# Mutating an Antibody Fv Against a DUF6455 Family Protein

The target is a DUF6455 family protein from Rhodobacterales.

Target sequence: MLTKFFERLDARAALVSQMADRVGVDFAENINRAPEVVGDYRAAVMRCTGCTEADRCATIDASVHEVPGYCRNKLLLDRLAVA

Starting antibody Fv, heavy and light variable domains: VH: QVQLVQSGAEVKKPGSSVKVSCKASGGTSPIYVDGWVRQAPGQGLEWVGSVLPIEDAVNYARKFQGRVTITADKSSNIAYMELTSLRFEDTAVYYCARIEFDFTPVGKKTQYTSSYVWGQGTTVTVSS VL: QSALTQPPSASGSPGQSVTISCTGTYNDIRAGKYISWYQQHAGKVPKLMIFEVSKRPSGVPDRFSGSKSGNTASLTVSGLQAEDEADYYCSSFDLDNIRWVFGGGTKLTVL

Predicted complex (target, then binder):
Amino acid sequence: MLTKFFERLDARAALVSQMADRVGVDFAENINRAPEVVGDYRAAVMRCTGCTEADRCATIDASVHEVPGYCRNKLLLDRLAVA
Amino acid sequence: QVQLVQSGAEVKKPGSSVKVSCKASGGTSPIYVDGWVRQAPGQGLEWVGSVLPIEDAVNYARKFQGRVTITADKSSNIAYMELTSLRFEDTAVYYCARIEFDFTPVGKKTQYTSSYVWGQGTTVTVSS
Amino acid sequence: QSALTQPPSASGSPGQSVTISCTGTYNDIRAGKYISWYQQHAGKVPKLMIFEVSKRPSGVPDRFSGSKSGNTASLTVSGLQAEDEADYYCSSFDLDNIRWVFGGGTKLTVL
Repeated sequence: MLTKFFERLDARAALVSQMADRVGVDFAENINRAPEVVGDYRAAVMRCTGCTEADRCATIDASVHEVPGYCRNKLLLDRLAVA
Repeated sequence: QVQLVQSGAEVKKPGSSVKVSCKASGGTSPIYVDGWVRQAPGQGLEWVGSVLPIEDAVNYARKFQGRVTITADKSSNIAYMELTSLRFEDTAVYYCARIEFDFTPVGKKTQYTSSYVWGQGTTVTVSS
Repeated sequence: QSALTQPPSASGSPGQSVTISCTGTYNDIRAGKYISWYQQHAGKVPKLMIFEVSKRPSGVPDRFSGSKSGNTASLTVSGLQAEDEADYYCSSFDLDNIRWVFGGGTKLTVL
């Protein structure tokens, strides 16, 4: 019925981490410094689970160092990258 | 710490309906399941049904299908169980229980931790 | 007719160890990740003693331990004390089906 719910969540969390890497954001490191950032991480993952652009996101070239405009996490990741 | 507070005791006639509420406070995860479990006098724990609000998913024990409706209001953090066409054997204590799944990043992977909390129970008595 | 089978009773003397079994299907026990155990004193709400097969919540003494082998989960209570006299229920939660099954319960008597 809800087959592989955690597998779906893990796949989208991986995309969040890959996108964060493009702008030098490490959520685990940020949470270690500021524990309240865990809420931002969880929101980012949940936004990504609702996103229809996963295939597009998964194929972005490794040389890209910005968050694309279609990414629902762009505002969050750009904010964390400046900090 | 999640806390679950249920609505008060109900005395109902056969053939009527009851709706029990379960208000959660203090939860931090968007991923949780609210389950409903009952216990008739002198009997064991019996699952009635569950809801996973983030997926708008619900499931019921086969015994209750057609008579039970479980809903959740994510904005108020209140879950409901409604049981219709009440019978004498529906007399029981009805518990809500929540399983939360907290998650945090570990490298590129996500680590999950479950936590459990039960409400205080709601006594439903079906008598004529 | 419970989905999980427990012995209806168990007993032991103070200081002894008692193991309560919980037998189910492959999906509920052997492949199950969210197996839990509850203690219930008369007139009280169930209290979580073990979750995720073998983990203890904060405040539960380490004399309570959980394990599984094949299609059987086990709760072991060592160093039995009088307050351990209660009903014990195993359960298995299946997140994919949001289905929660319980054992029929075991009445533990401390002699």

Every structure and every verdict below is computed: a structure prediction model judges how binding changes, and nothing is measured in a lab. Residues are numbered sequentially along each chain.

## Heavy-chain T104I with light-chain N97P and I98F

Problem: Starting from the original design, a triple mutant carries T104I in CDR-H3 of the heavy-chain, plus N97P and I98F in CDR-L3 of the light-chain. Tag its predicted binding with one of: better, worse, tie.

Solution: Tie, by prediction, so the starting design remains the best design so far. Heavy-chain T104 sits at the edge of target V38, Y41 and R42, and I104 stays just as marginal. Light-chain N97 contacts target M1 and hydrogen-bonds to its backbone; P97 loses both. Light-chain I98 only grazes target L2, and F98 does not reach the target steadily. The N97 contacts therefore seem dispensable, at least in this combination.

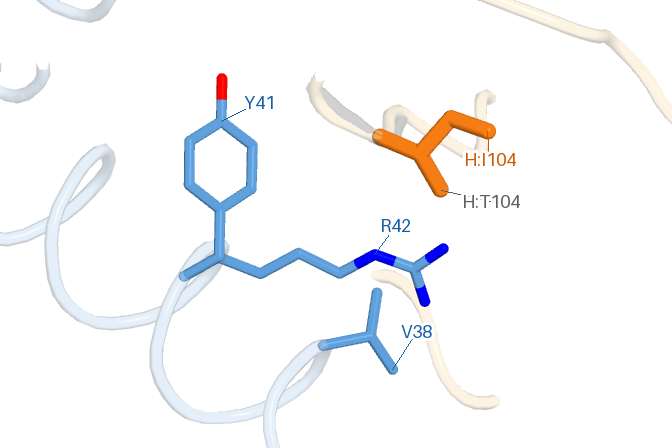
Close-up of heavy-chain T104I near target V38, Y41 and R42, with the old side chain in gray, the new one in orange and the target's residues in blue. Here and below, any dashes link polar atoms that lie close in one sampled model; the text follows the consensus of the predictions, so the two can differ.

## Heavy-chain T110V

Problem: Heavy-chain T110, in CDR-H3, hydrogen-bonds to target Y41. The mutation T110V replaces its hydroxyl group with a methyl group. Is the mutant predicted to be a weaker partner for the target, a stronger one, or neither?

Solution: Stronger, the model suggests, and T110V becomes part of the best design so far. The hydrogen bond to Y41 disappears, and V110 rests against target L9 instead. A likely reason is that a nonpolar side chain suits nonpolar L9 better than a polar one does. Other heavy-chain contacts shift too: L52 and A57 now reach target M1 and F103 reaches L9, while I31 lets go of L9 and M46, and E55 loses its firm contact with F5.

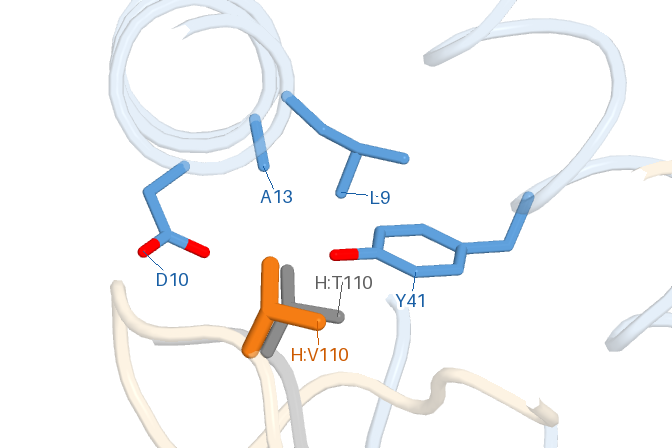
Close-up of heavy-chain T110V with target L9, D10, A13 and Y41.

## Heavy-chain V58T

Problem: Heavy-chain V58 lies in CDR-H2 and has no steady contact with the target. The mutation V58T keeps a similar size but adds a hydroxyl group. Could you give me your verdict on its predicted effect on binding: a help, a hindrance, or neither?

Solution: Neither, really, according to the prediction, and the best design so far stays as it is. T58 is as far from the target as V58 was, and no other contact changes. A residue that doesn't meet the target probably has little direct say in binding.

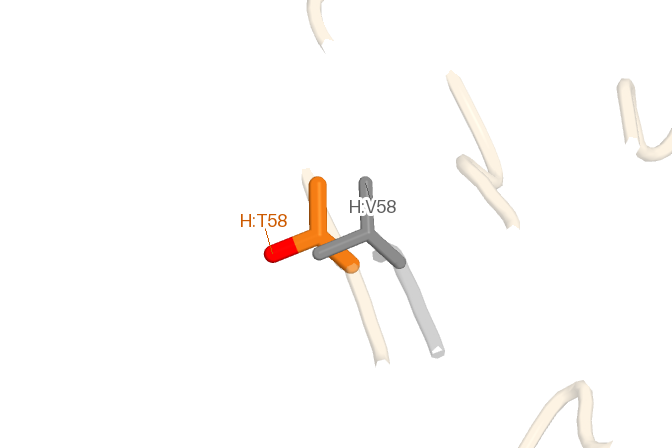
Close-up of heavy-chain V58T, where no target residue is close enough to be drawn.

## Heavy-chain E55L and V58I with light-chain A31F

Problem: This mutant has two CDR-H2 mutations in the heavy-chain, E55L and V58I, and one in CDR-L1 of the light-chain, A31F. All three bring in larger or more nonpolar side chains. Is the set predicted to be harmful, helpful, or neither?

Solution: Neither, apparently, so the prediction leaves the best design so far in place. Heavy-chain E55 makes only slight contact with target F5, whereas L55 settles against both M1 and F5. Heavy-chain position 58 and light-chain position 31 stay clear of the target before and after. Elsewhere, the side chain of light-chain D96 gains a hydrogen bond to the backbone of target L2, and heavy-chain K108 loses its contact with S17. The contacts don't explain why the extra nonpolar contact brings no predicted gain.

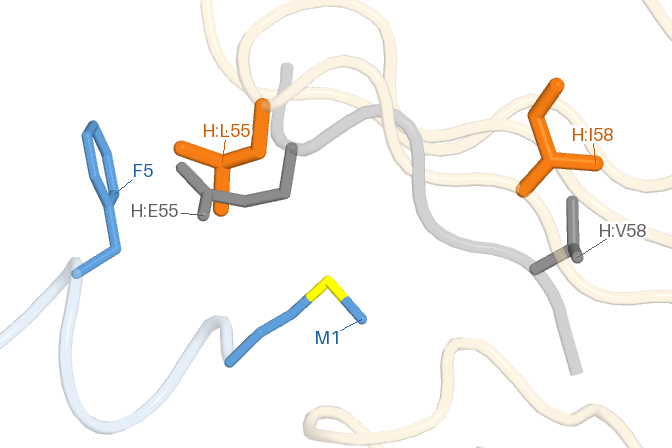
Close-up of heavy-chain E55L and V58I with target M1 and F5.

## Heavy-chain V58T and D102G with light-chain I29V

Problem: V58T returns, now joined by D102G in CDR-H3 of the heavy-chain and I29V in CDR-L1 of the light-chain. Heavy-chain D102 forms a salt bridge with target R42, and glycine has no side chain to replace it. Tag the mutant's predicted binding: better, worse, or tie.

Solution: Better, by prediction, and all three mutations are carried forward. The result is surprising from the contacts alone, since the salt bridge goes and G102 merely skims R42. Heavy-chain K108 also gives up a salt bridge with target D21. In return, the backbone of heavy-chain T28 hydrogen-bonds to R42, and heavy-chain I54 reaches M46. These new contacts may compensate. V58T alone is a predicted tie on this same background, but nothing separates D102G from I29V, whose position never contacts the target.

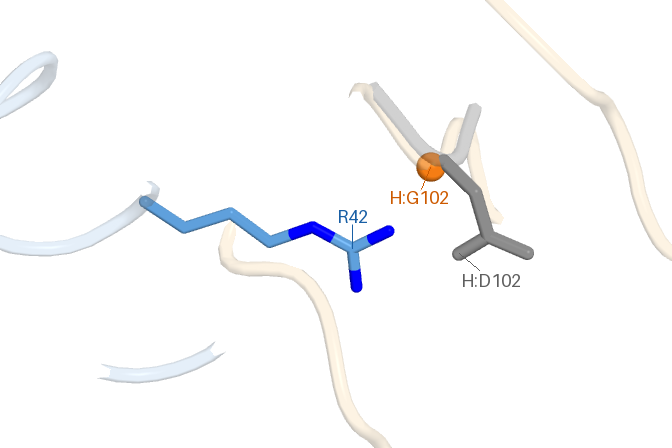
Close-up of heavy-chain D102G with target R42.

## Heavy-chain G102W, P105I and G107Y

Problem: Three CDR-H3 mutations in the heavy-chain now add bulk: G102W, P105I and G107Y. P105 already nestles among target F27, A28, I31 and Y41. Is the mutant predicted to be a stronger partner, a weaker one, or neither?

Solution: Apparently neither, in the model's view, and the best design so far is unchanged. W102 lies against target R42, I105 keeps F27, A28 and Y41 but loses I31, and Y107 trades a faint touch on S17 for one on A28. Heavy-chain E55 regains F5. Against that, heavy-chain T28 loses its backbone hydrogen bond to R42, I54 loses M46 and K108 loses S17. Gains and losses may roughly cancel.

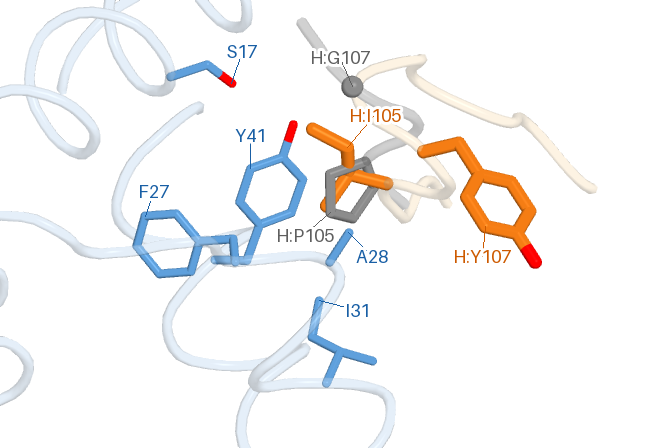
Close-up of heavy-chain P105I and G107Y with target S17, F27, A28, I31 and Y41.

## Heavy-chain F103I

Problem: Heavy-chain F103, in CDR-H3, touches target L9, Y41, R42, V45 and M46, and its backbone hydrogen-bonds to R42. The mutation F103I stays nonpolar but removes the aromatic ring. What is your verdict on its predicted effect: a hindrance, a help, or neither?

Solution: A hindrance, the prediction says, so F103 stays. I103 holds on to Y41, R42 and V45 but loses L9, M46 and the backbone hydrogen bond. The smaller side chain probably covers too little of this nonpolar patch. Nearby heavy-chain residues rearrange: I31 gains M46 while I54 loses it, and L52 swaps M1 and L2 for F5 and F6.

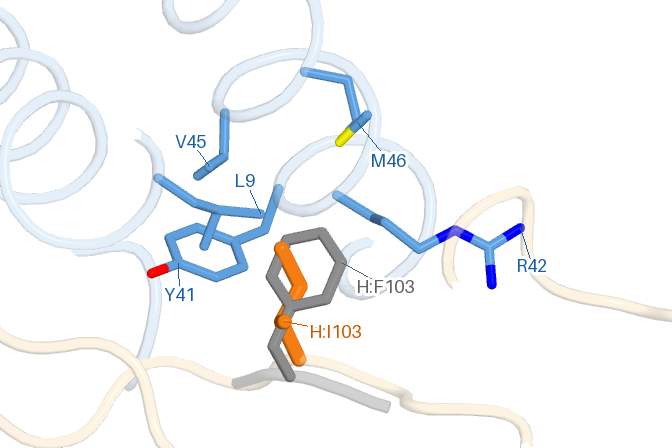
Close-up of heavy-chain F103I with target L9, Y41, R42, V45 and M46.

## Heavy-chain T28P and F101L with light-chain I98T

Problem: This mutant combines heavy-chain T28P in CDR-H1, heavy-chain F101L in CDR-H3 and light-chain I98T in CDR-L3. Is the combination predicted to be helpful, harmful, or neither?

Solution: Harmful, apparently, and by a large predicted margin; the best design so far stands. P28 loses the backbone hydrogen bond to target R42. L101 keeps F6 but lets go of L2, and light-chain T98 loses even the slight contact I98 had with M1 and L2. Further losses appear in the heavy-chain, where L52 and A57 leave M1 and F103 leaves L9, while E55 gains F5. The mutations come together, so none can be singled out for blame.

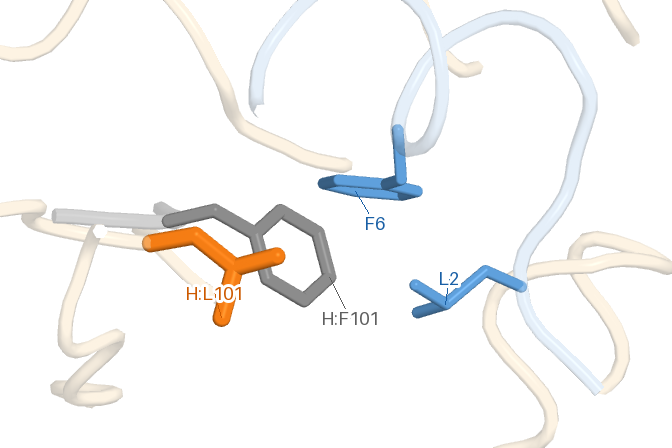
Close-up of heavy-chain F101L with target L2 and F6.

## Heavy-chain F103Q and K109G with light-chain D96L

Problem: Position 103 is mutated again, this time to a polar residue. F103Q is joined by K109G, also in heavy-chain CDR-H3, and by D96L in light-chain CDR-L3. Light-chain D96 hydrogen-bonds with target M1 and T3. Tag the mutant's predicted binding: better, worse, or tie.

Solution: Worse, by prediction, and none of the three is kept. Q103 retains Y41, R42 and the backbone hydrogen bond but loses nonpolar L9, V45 and M46. Light-chain L96 has none of D96's hydrogen bonds, as expected of a side chain that cannot form them, though the loss of the backbone pairing with M1 also shows a shift in the loop. Heavy-chain position 109 grazes Y41 either way. Heavy-chain E55 gains F5 and a salt bridge with R8, which evidently isn't enough. The shares of F103Q and D96L remain unknown.

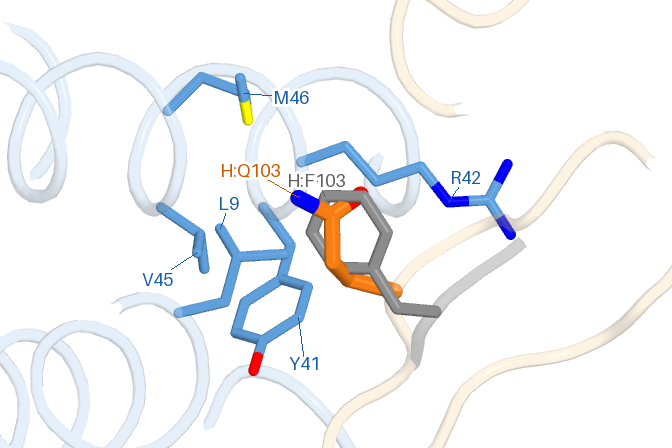
Close-up of heavy-chain F103Q with target L9, Y41, R42, V45 and M46.

## Heavy-chain S29L and A57G with light-chain D96N

Problem: Light-chain D96 changes again, here to asparagine, which is close in size but uncharged. Alongside D96N come heavy-chain S29L in CDR-H1 and A57G in CDR-H2. Is the mutant predicted to be a weaker partner, a stronger one, or neither?

Solution: Weaker, it appears from the model, and the best design so far holds. Light-chain N96 loses every hydrogen bond D96 made to M1 and T3, keeping only light contact with L2, T3 and F6. Heavy-chain G57 gives up M1, and position 29 skims R42 before and after. Heavy-chain Y112 also loses its hydrogen bond to the backbone of F6. The missing negative charge may matter at position 96, but this trio can't prove it.

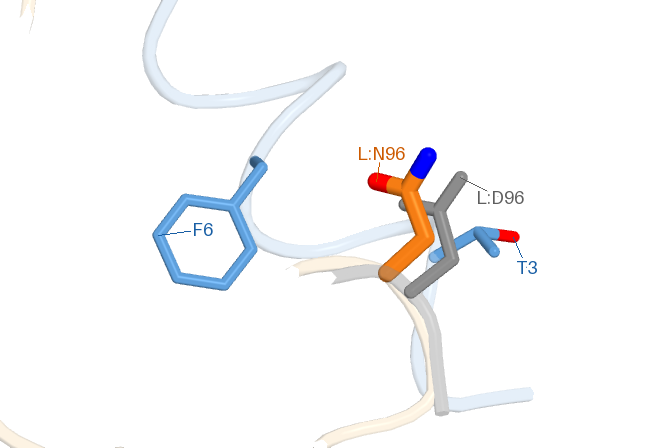
Close-up of light-chain D96N with target T3 and F6, the old binder laid onto the new pose.

## Heavy-chain I54M

Problem: Heavy-chain I54, in CDR-H2, sits against target F5 and M46. The mutation I54M swaps a branched nonpolar side chain for a longer, flexible one. What is your verdict on its predicted effect: a help, a hindrance, or neither?

Solution: Neither, really, as far as the prediction goes, and I54 stays. M54 keeps F5 but loses M46. Heavy-chain K108 gains a salt bridge with target D21, while light-chain D96 loses its backbone pairing with M1. Keeping a nonpolar side chain against F5 may be what matters most here.

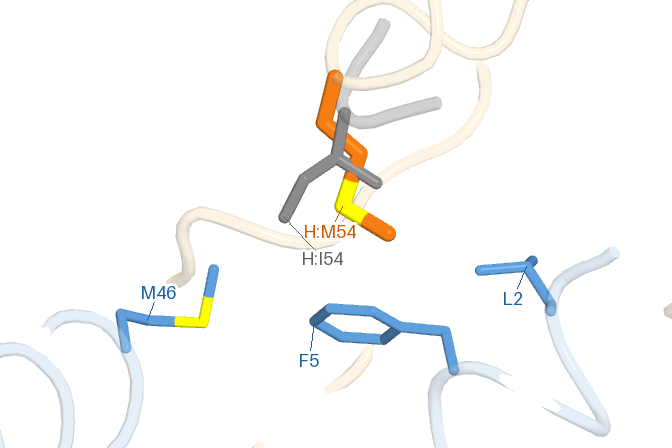
Close-up of heavy-chain I54M with target L2, F5 and M46.

## Heavy-chain F101W

Problem: Heavy-chain F101, in CDR-H3, lies against target L2 and F6. The mutation F101W offers a larger aromatic side chain. Is it predicted to be harmful, helpful, or neither?

Solution: Neither, apparently; the model sees no real change, and the best design so far keeps F101. W101 meets the same two residues, L2 and F6, so one aromatic seems to stand in for another. Elsewhere in the heavy-chain, K108 loses S17 and Y112 loses its hydrogen bond to the backbone of F6.

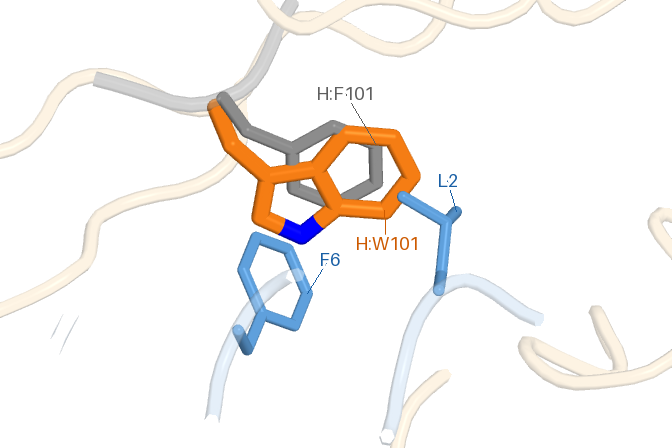
Close-up of heavy-chain F101W with target L2 and F6.

## Heavy-chain I54V

Problem: Heavy-chain position 54 gets another nonpolar side chain, this time a smaller one: I54V. Tag the mutant's predicted binding: better, worse, or tie.

Solution: Tie, by prediction, so I54 remains. V54 keeps target F5 and loses M46, just as M54 does. Heavy-chain I31 gains L9 and E55 gains F5, while the side chains of heavy-chain Y112 and light-chain D96 lose hydrogen bonds to the backbones of F6 and M1 respectively. The modest loss of size appears tolerable.

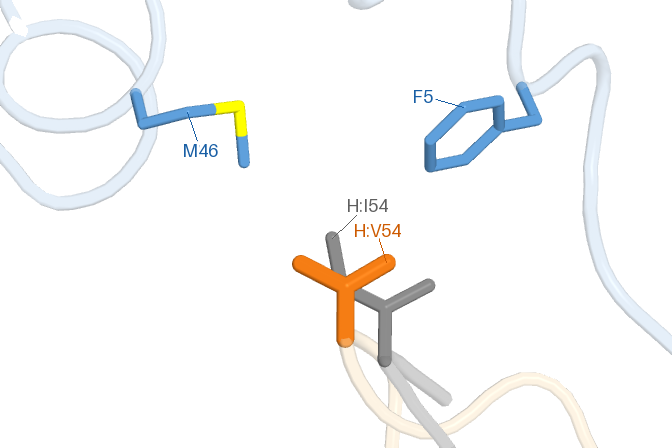
Close-up of heavy-chain I54V with target F5 and M46.

## Heavy-chain Y112S

Problem: Heavy-chain Y112, in CDR-H3, contacts target F6, L9 and D10, and hydrogen-bonds to both D10 and the backbone of F6. The mutation Y112S keeps a hydroxyl group but removes the ring. Is the mutant predicted to be a stronger partner, a weaker one, or neither?

Solution: Weaker, and by a wide predicted margin, so Y112 stays. S112 only brushes F6, and both hydrogen bonds vanish. Serine is probably too small to replace tyrosine's broad contact and reach. Heavy-chain V110 also loses L9, and light-chain D96 loses its backbone pairing with M1. New contacts from heavy-chain I31 to L9 and K108 to D21 don't rescue the prediction.

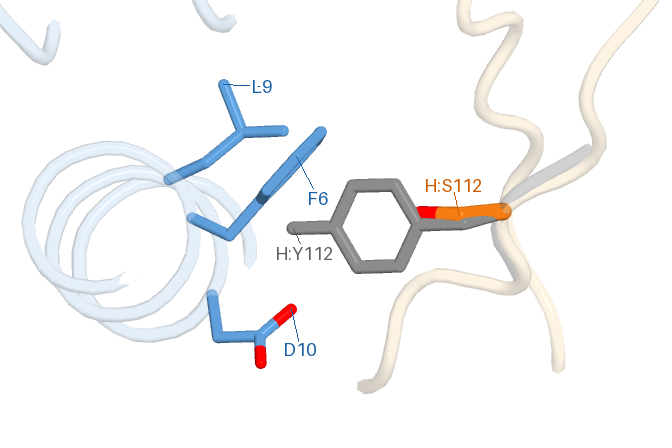
Close-up of heavy-chain Y112S with target F6, L9 and D10.

## Heavy-chain A57S

Problem: Heavy-chain A57, in CDR-H2, rests against target M1. The mutation A57S adds a small polar group. What is your verdict on its predicted effect: a hindrance, a help, or neither?

Solution: Neither, really, on the model's reckoning, and A57 is kept. S57 no longer holds M1, yet no other contact changes. This small contact appears to contribute little by itself.

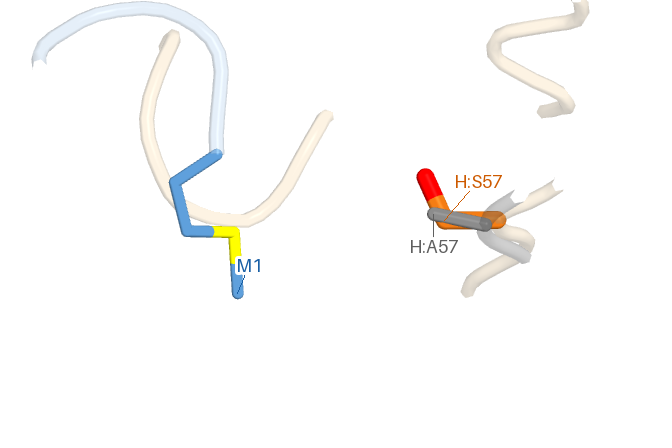
Close-up of heavy-chain A57S with target M1.

## The final design

The overall best is the starting Fv with heavy-chain V58T, D102G and T110V and light-chain I29V. It is predicted to bind far better than the start, and its modelled interface is confident. Whether it really binds is unknown.

Final design, heavy and light variable domains: VH: QVQLVQSGAEVKKPGSSVKVSCKASGGTSPIYVDGWVRQAPGQGLEWVGSVLPIEDATNYARKFQGRVTITADKSSNIAYMELTSLRFEDTAVYYCARIEFGFTPVGKKVQYTSSYVWGQGTTVTVSS VL: QSALTQPPSASGSPGQSVTISCTGTYNDVRAGKYISWYQQHAGKVPKLMIFEVSKRPSGVPDRFSGSKSGNTASLTVSGLQAEDEADYYCSSFDLDNIRWVFGGGTKLTVL

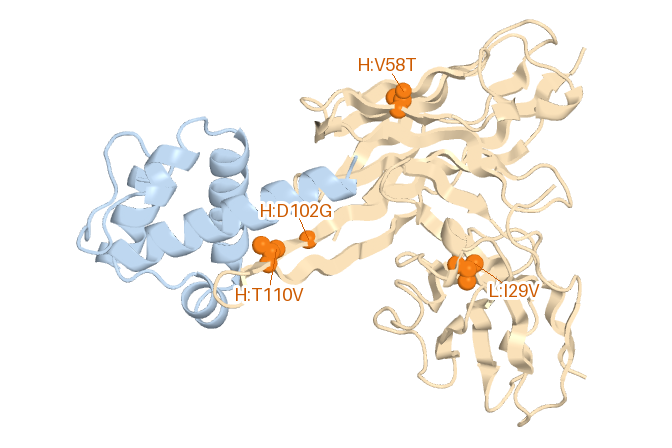
The whole final complex, with the target in pale blue, the binder in pale orange and the side chains that differ from the start as orange spheres.

## What this target wants from a binder

The predictions favor a heavy-chain CDR-H3 that presents large aromatics to the target's mostly nonpolar helices. Y112 is the clearest case: it combines a ring against F6 and L9 with hydrogen bonds, and serine is a poor substitute. F103 should stay large and aromatic over L9, Y41, V45 and M46; isoleucine alone is predicted to weaken binding, and glutamine appears in a weaker combination. At position 101, phenylalanine and tryptophan look interchangeable, while leucine is in doubt because it was tried only with other mutations. Position 110 favors a small nonpolar side chain beside L9.

In CDR-H2, position 54 accepts isoleucine, methionine or valine against F5, and A57 tolerates serine. In the light-chain, keeping D96 is the cautious choice near M1 and T3, since both mutants that replace it are predicted to be weaker, though never by that change alone.

What to avoid is shrinking the key aromatics or putting polar groups against nonpolar helix residues. Nor should contacts simply be counted: a salt bridge to R42 is lost in a mutant predicted to be better, and added bulk at the rim brings no predicted gain.